Designing a minibinder for an EthD domain-containing protein

The binder covers a surface that runs from a helix, through a loop region, into a strand of its target, an EthD domain-containing protein from Pseudomonadota. The patch mixes hydrophobic side chains with polar ones and exposed backbone.

Target sequence: MQACKLVAFSTPVPGRELELETWYDTQHIPDCLKLDGFVAAQRYRIDQQPKGVDVPAWRVMVVYDIESEDIDAALAQIPKAVHTPAMPMTDALDMSTALRVVATAASSRFVKC

Starting binder, 71 residues: SLLDGLTEAQKARAAELIAEFRKLKAAGASDQVKIAFIKSMFKEYTYLEAYEIYKANGLDEDFSKLMGQVI

Here is the predicted structure of the unmutated complex.
């Protein structure tokens, strides 16, 4: 059993911010959580952009917790599901800058004593 | 369909872009190169318009395989 984070960065089409948030919360995130190995998720609003670098101005970050014996197989479910009734997409999403990363914990969780 | 809302100029442009994508595919271009190409199309088409353009050309499976890696 392996665990990772799938972190998706995206930006709403201007003027469609609420539509994008609604689609994430009521459609897309629930659809992803139906996939095998997708065990939890949380959507974040990015309030402060990186400084001193030329990177996209992402507004949305979604973190999925994945637990699977085969992380690549778990991730491959998304390309197979998109644009089917199980995972409809939206035009409120500016895909020109969309990006995702996969990350594995490299330490124990640090907590303040 | 979303394609019915495109102008004749937009349809002609879409045909040019599909021909370019087919060249990339025939050349064995990497997924990263093909993803970057599709992303450049979003300057001219919405996400669902682009999907319908690829689907109309028998390339919906390619589109979903590529864009599903960035979603």
């Amino acid at each position: 059993m392996q665990a990772c984070k799938l972190v998706a960065f995206s930006t709403p089409v201007p003027g469609r911010e609420l539509e994008l948030e609604t689609w994430y919360d009521t459609q897309h995130i629930p659809d992803c959580l139906k996939l095998d190995g997708f065990v939890a998720a949380q959507r974040y609003r990015i309030d402060q952009q990186p400084k001193g670098v030329d990177v996209p101005a992402w507004r949305v970050m979604v973190v999925y917790d994945i637990e699977s014996e085969d992380i690549d197989a778990a991730l491959a479910q998304i390309p197979k599901a998109v644009h089917t009734p199980a995972m409809p997409m939206t035009d409120a999403l500016d895909m020109s800058t969309a990006l995702r990363v996969v990350a594995t914990a490299a330490s124990s969780r640090f907590v303040k004593c | 369909s979303l394609l019915d809302g495109l102008t004749e100029a937009q349809k002609a442009r879409a045909a040019e872009l599909i021909a370019e994508f087919r060249k990339l595919k025939a050349a064995g271009a990497s997924d990263q190169v093909k993803i970057a190409f599709i992303k450049s199309m979003f300057k001219e088409y919405t996400y669902l318009e682009a999907y319908e353009i690829y689907k109309a050309n028998g390339l919906d499976e390619d589109f979903s395989k590529l864009m599903g890696q960035v979603i």

All structures and binding effects described here come from computation, not experiment. Each trial changes the reference, meaning the best design so far, and is compared with it. Changes carry forward only where stated. Residues numbered above 71 are the target's, and the rest are the binder's unless marked.

1. What does Q32E+T46S+K65N do, given that Thr46 packs against and hydrogen-bonds to target Asp91, Lys65 grazes Pro79, and Gln32 has no lasting contact? Predicted affinity increases, and this design becomes the reference. Ser46 keeps the hydrogen bond with less bulk, and Met67 gains contact with Met95. A small hydroxyl side chain may be enough beside Asp91, but no single change can take the credit.

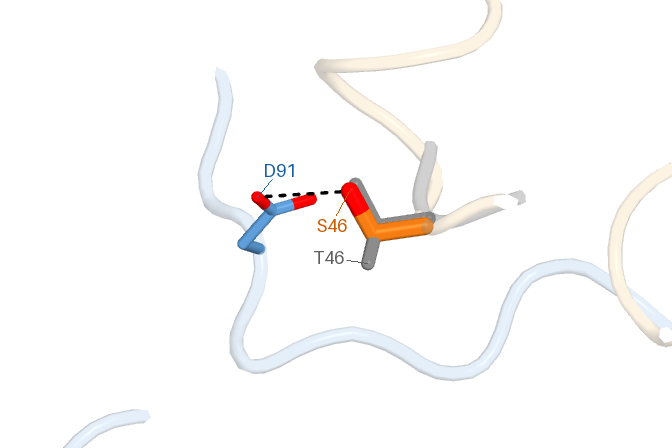
T46S beside target Asp91, with the old side chain gray, the new one orange and the target blue. Throughout, dashed lines are the polar contacts of just the one model drawn; the text goes by what most predictions agree on, which may be fewer bonds.

2. How does K11R+S46R fare, when Lys11 lies off the interface and loop residue Ser46 hydrogen-bonds to Asp91? Predicted affinity is about the same. Arg46 forms a salt bridge with Asp91 but also approaches the target's Arg16, so repulsion may cancel the attraction.

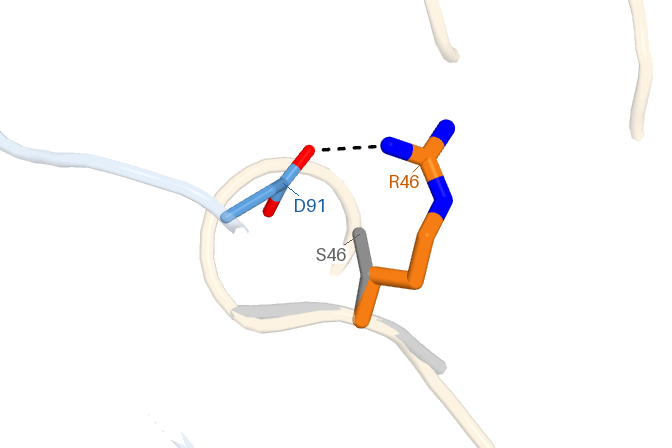
S46R beside target Asp91.

3. Phe42 touches Met95 and Ser96, Tyr47 hydrogen-bonds to His83, and both Tyr47 and Ile71 rest on Met89 and Met95. What follows from F42P+Y47W+I71F? Predicted affinity decreases sharply. Pro42 loses Ser96, Trp47 loses the His83 hydrogen bond, and Phe71 trades Met95 for Leu93 and a backbone bond to Arg100. Larger rings and a stiffer loop may disturb the fit.

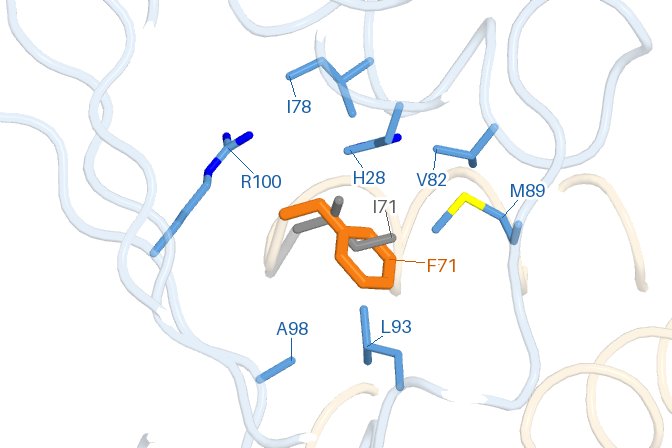
I71F among target residues including Met89, Leu93 and Arg100.

4. Leu48, in helix 3, lies against Met89, Thr90 and Asp91, while Ser64, in helix 4, skims Pro79, Val82 and His83. Does L48Y+S64N help or hurt? It is expected to hurt. Tyr48 adds contact with His83 and a hydrogen bond to the Met89 backbone, and Asn64 settles against Val82. These added contacts do not explain the decline.

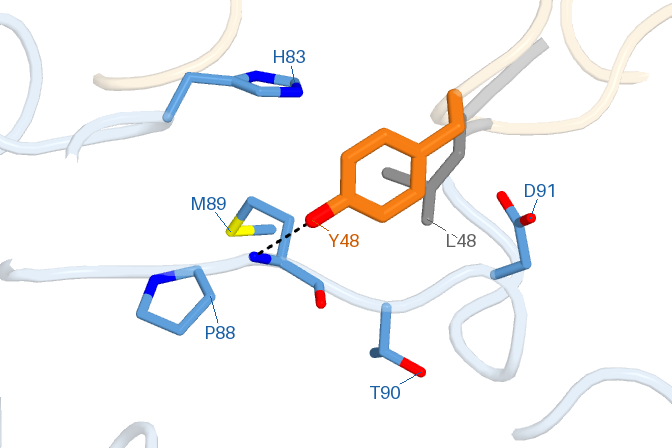
L48Y with target His83, Pro88, Met89, Thr90 and Asp91.

5. Neither Met41 in helix 2 nor Tyr54 in helix 3 steadily touches the target, so what comes of M41Q+Y54F? Predicted affinity increases, and both changes join the reference. The new residues also stay off the interface. Elsewhere, Ile38 gains Met95, Lys43 gains Ser96 and Tyr47 gains Leu93, while Phe42 loses its packing and Ile71 leaves Met95. The effect may be indirect, through how the helices settle.

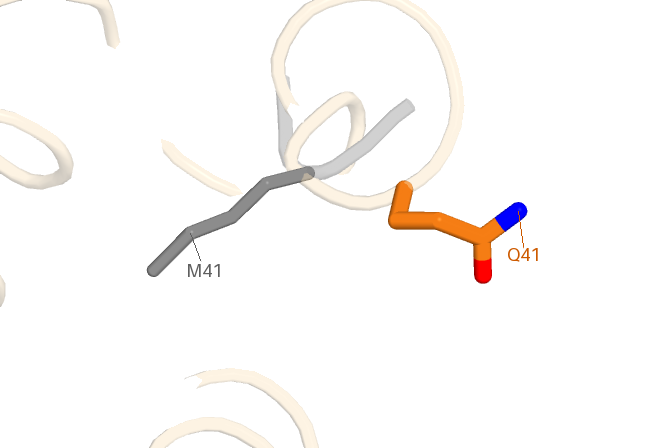
M41Q, with no target residue near enough to draw.

6. Phe42 now only brushes Met95. Tyr47 hydrogen-bonds to His83 and covers Met89, Leu93 and Met95, and Tyr51 leans on His83. What is the effect of F42Y+Y47F+Y51W? The set is expected to hurt greatly. Phe47 loses His83 and Leu93, although Trp51 still reaches His83. Thinner coverage of the target loop is a possible cause.

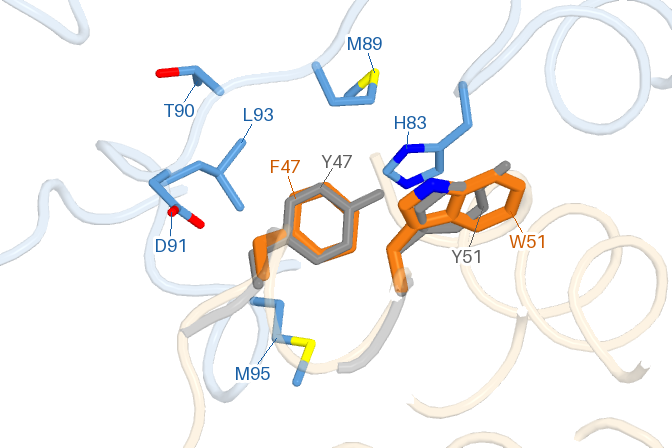
Y47F+Y51W with target residues including His83, Met89, Leu93 and Met95.

7. With Ser46 bonded to Asp91 and both Tyr47 and Tyr51 against His83, what does S46N+Y47F+Y51H bring? There is a large decrease in predicted affinity. Phe47 again loses His83 and Leu93, and the hydrogen bonds to Asp91 from side chain 46 and the backbone at 47 and 48 all disappear. Leaving that carboxylate without its partners is probably costly.

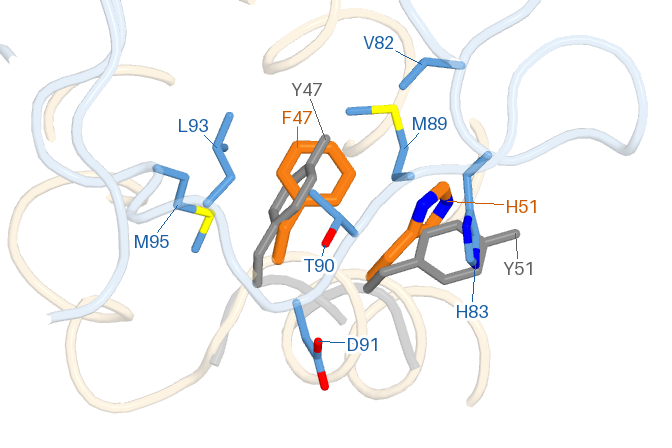
Y47F+Y51H with target residues including His83, Met89 and Asp91.

8. Leu2 grazes Asp91, while Leu48 packs along Met89 to Asp91 and bonds to the aspartate through its backbone. How does L2F+L48R compare? Predicted affinity decreases. Phe2 makes no lasting contact. Arg48 gains a salt bridge to Asp91 but loses the backbone bond, and Tyr47 loses its bond to His83. The charge pair apparently does not make up for the rearranged hydrogen bonds.

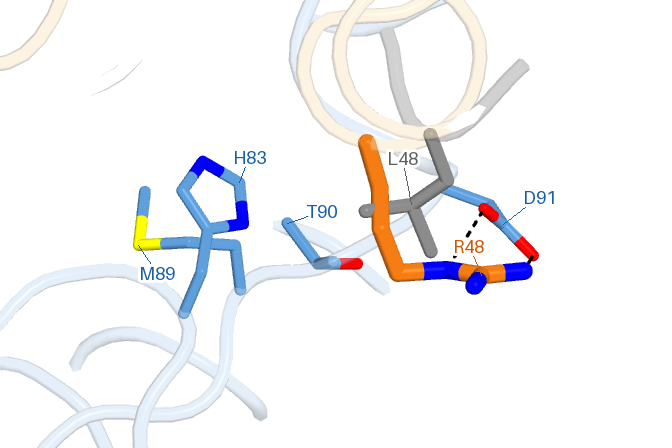
L48R with target His83, Met89, Thr90 and Asp91.

9. Lys39 rests on Ser96 and Thr97 and bonds to the Ala98 backbone, Ser64 lies near Val82, and Ile71 touches Val82 and Met89. What happens with K39R+S64P+I71K? Predicted affinity decreases steeply, and the binder cannot be placed reliably, so its contacts are unknown. Proline may disrupt helix 4, and lysine may suit the hydrophobic site of Ile71 poorly.

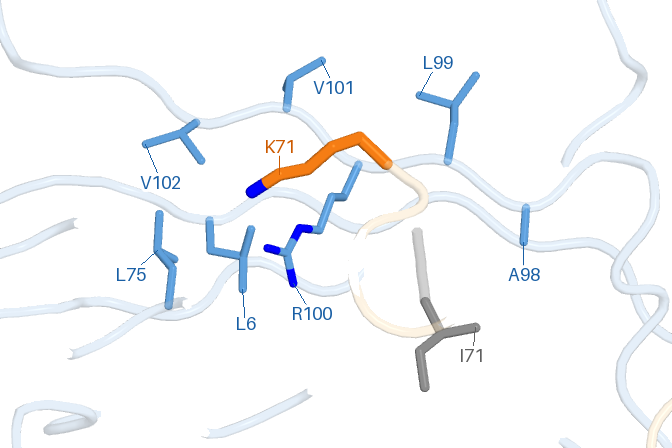
I71K overlaid on the reference's pose, with target residues including Ala98, Leu99 and Arg100.

10. Tyr47 and Leu48 together cover His83, Met89, Thr90, Asp91, Leu93 and Met95. Where does Y47V+L48N leave the design? Predicted affinity hardly moves. Val47 retains Leu93 and Met95, both backbone bonds to Asp91 survive, and Asn48 adds hydrogen bonds to Asp91 and the Met89 backbone. These additions, with Phe63 now against His83, may compensate for the missing tyrosine.

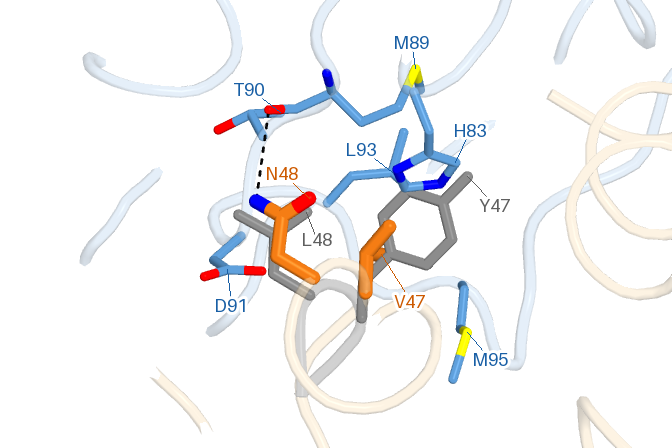
Y47V+L48N with target residues including Met89, Asp91, Leu93 and Met95.

11. What about E49H+I71M, where Glu49 only skirts Asp91 and Ile71 sits on Val82 and Met89? The pair is expected to make little difference. His49 stays peripheral, and Met71 keeps Met89 while exchanging Val82 for Leu93 and Ala98. The new hydrophobic contacts may balance the losses, which include the Gly68 bond to Arg100.

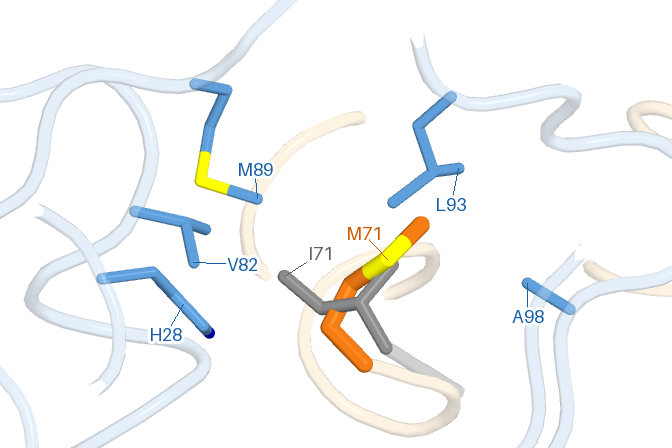
I71M with target His28, Val82, Met89, Leu93 and Ala98.

12. Ser46 hydrogen-bonds to Asp91, and Val70 pairs backbone to backbone with Leu99 in the target strand. How does S46G+V70Y turn out? It is expected to hurt considerably. Tyr70 spreads over Ala98, Leu99 and Arg100, but both original bonds vanish, as do those from Tyr47 to His83 and Gly68 to Arg100. The extra packing seems a poor substitute for them.

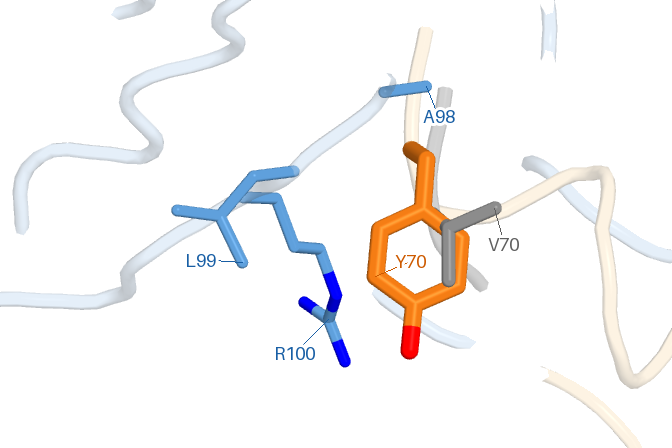
V70Y with target Ala98, Leu99 and Arg100.

13. Phe63 lightly touches His83 and Met95, and Val70 holds the Leu99 backbone. What results from F63K+V70I in helix 4? Predicted affinity decreases greatly, with no dependable model of the complex. Lysine may put a charge where the binder needs hydrophobic support, though its effect cannot be separated from that of Ile70.

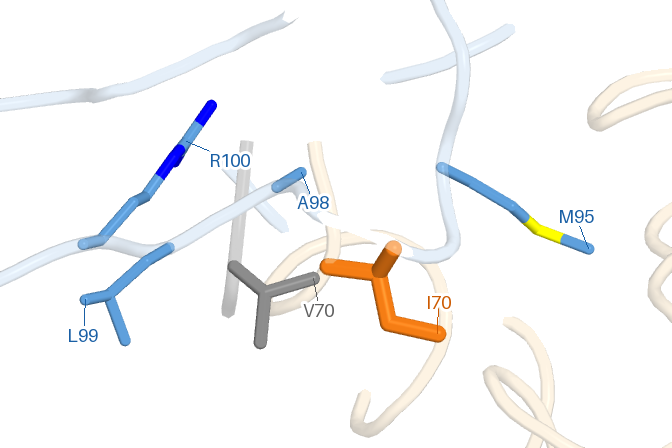
V70I with target Met95, Ala98, Leu99 and Arg100.

14. Tyr47 and Leu48 lie on the target loop with their backbones bonded to Asp91, and the Gly68 backbone bonds to Arg100. What does Y47E+L48A+G68D do? It is expected to hurt badly. Asp68 gains a salt bridge to Arg100 and Glu47 still bonds to His83, but positions 46 to 48 lose their hydrogen bonds to Asp91. A carboxylate among hydrophobic residues and the reduced reach of Ala48 may add to the cost.

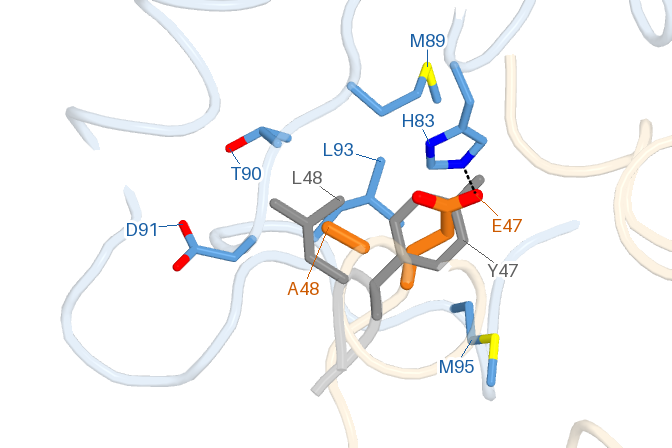
Y47E+L48A with target residues including His83, Met89 and Asp91.

15. Tyr47 hydrogen-bonds to His83, and Tyr51 packs against the same histidine. How does Y47M+Y51F fare? Predicted affinity stays roughly level. Met47 keeps Met89, Leu93, Met95 and the backbone bond to Asp91, while Phe51 and Phe63 cover His83. This suggests that neither tyrosine hydroxyl is essential when the packing is maintained.

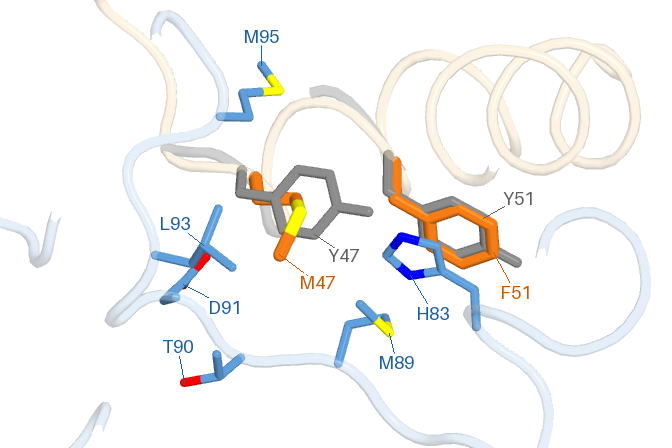
Y47M+Y51F with target residues including His83, Met89, Leu93 and Met95.

16. Glu8 and Ala15, in helix 1, make no lasting target contact. What is the effect of E8D+A15D? Predicted affinity is essentially unchanged. Although Tyr47 loses Leu93, neither aspartate engages the target, which probably explains the lack of effect.

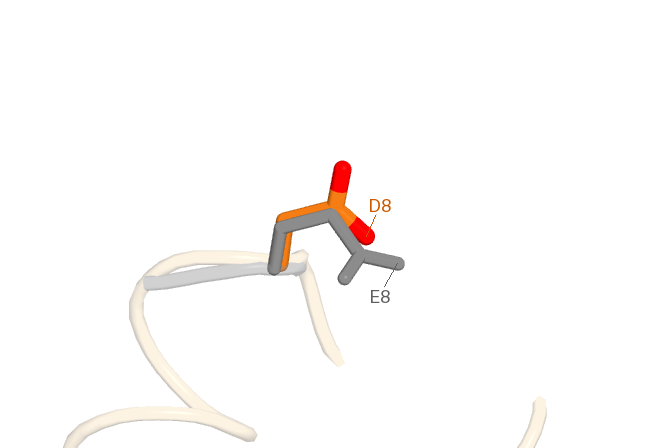
E8D, with no target residue near enough to draw.

17. With Tyr51 resting on His83 and Met67 on Met95, what follows from Y51L+M67R? A large decrease in predicted affinity results, and the binder's position becomes too uncertain to assign contacts. Removing the ring beside His83, bringing a charge toward Met95, or both could be responsible.

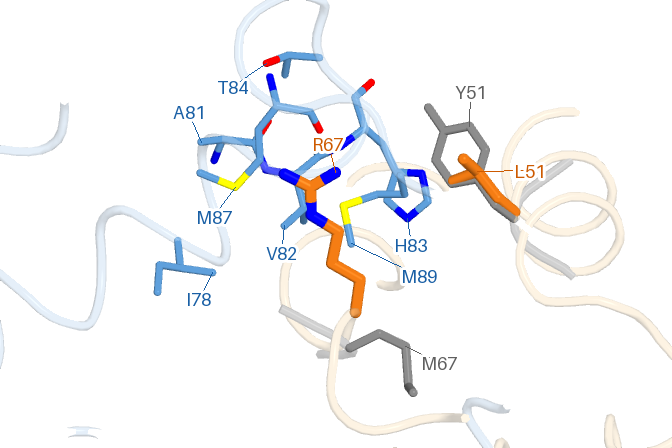
Y51L+M67R overlaid on the reference's pose, with target residues including Val82, His83 and Met89.

18. Glu49 just reaches Asp91, and Ser64 skims Pro79, Val82 and His83. Does E49G+S64T matter? It is expected to hurt severely. Gly49 remains marginal and Thr64 presses against Val82 and His83, so the contacts offer no clear explanation. Glycine may destabilize helix 3, or position 64 may have little room for a larger residue.

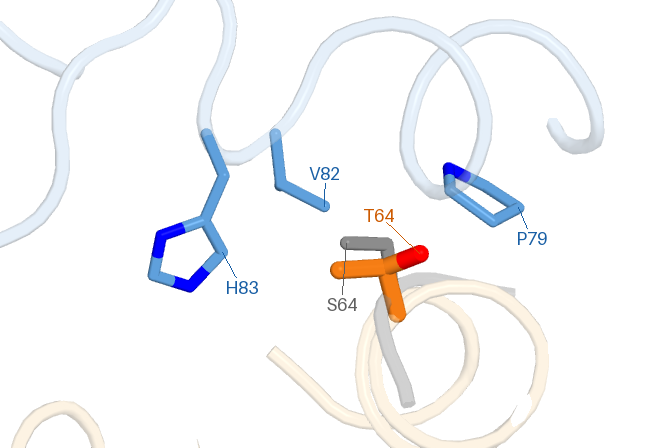
S64T with target Pro79, Val82 and His83.

The best design overall is the reference from trial 5, which carries Q32E+M41Q+T46S+Y54F+K65N. Its predicted affinity is far higher than the starting binder's, and its interface is modelled with confidence.

Final sequence: SLLDGLTEAQKARAAELIAEFRKLKAAGASDEVKIAFIKSQFKEYSYLEAYEIFKANGLDEDFSNLMGQVI

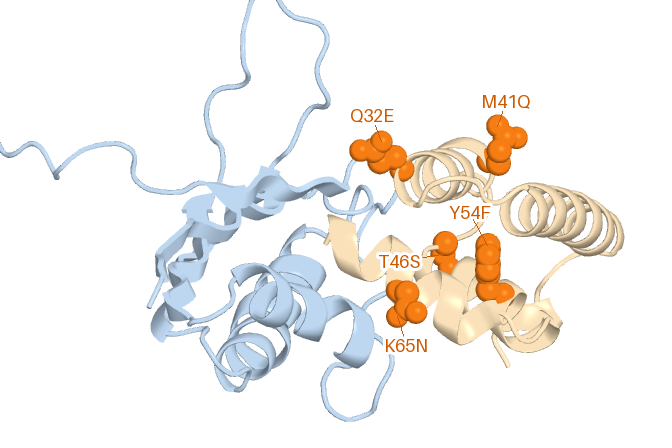
The whole final complex, with the target pale blue, the binder pale orange and the side chains that differ from the start as orange spheres.

The predictions favor a binder that holds target Asp91 with hydrogen bonds from a small side chain such as Ser46 and from the backbone at 47 and 48. Position 47 needs hydrophobic contact with target Leu93 and Met95. Tyrosine supplies it, and methionine or valine is tolerated alongside Y51F or L48N respectively, whereas every design with phenylalanine, tryptophan or glutamate there fares much worse. Leucine suits position 48, and tyrosine or phenylalanine at 51 covers target His83.

Around this center, the favored design keeps hydrophobic Ile38, Ala50 and Met67 against target Met95, and Ile71 against Val82 and Met89. Lys39 and the backbone of residues 68 to 70 hydrogen-bond to the target strand. Positions off the interface, such as the pair 41 and 54, can also raise predicted affinity.

Because the changes come in groups, the warnings are tentative. The predictions disfavor charges at hydrophobic positions 63, 67 and 71, proline or glycine introduced into helices, and larger residues at 48, 64 or 70. They also argue against gaining a salt bridge or extra packing at the expense of the backbone hydrogen bonds to target Asp91.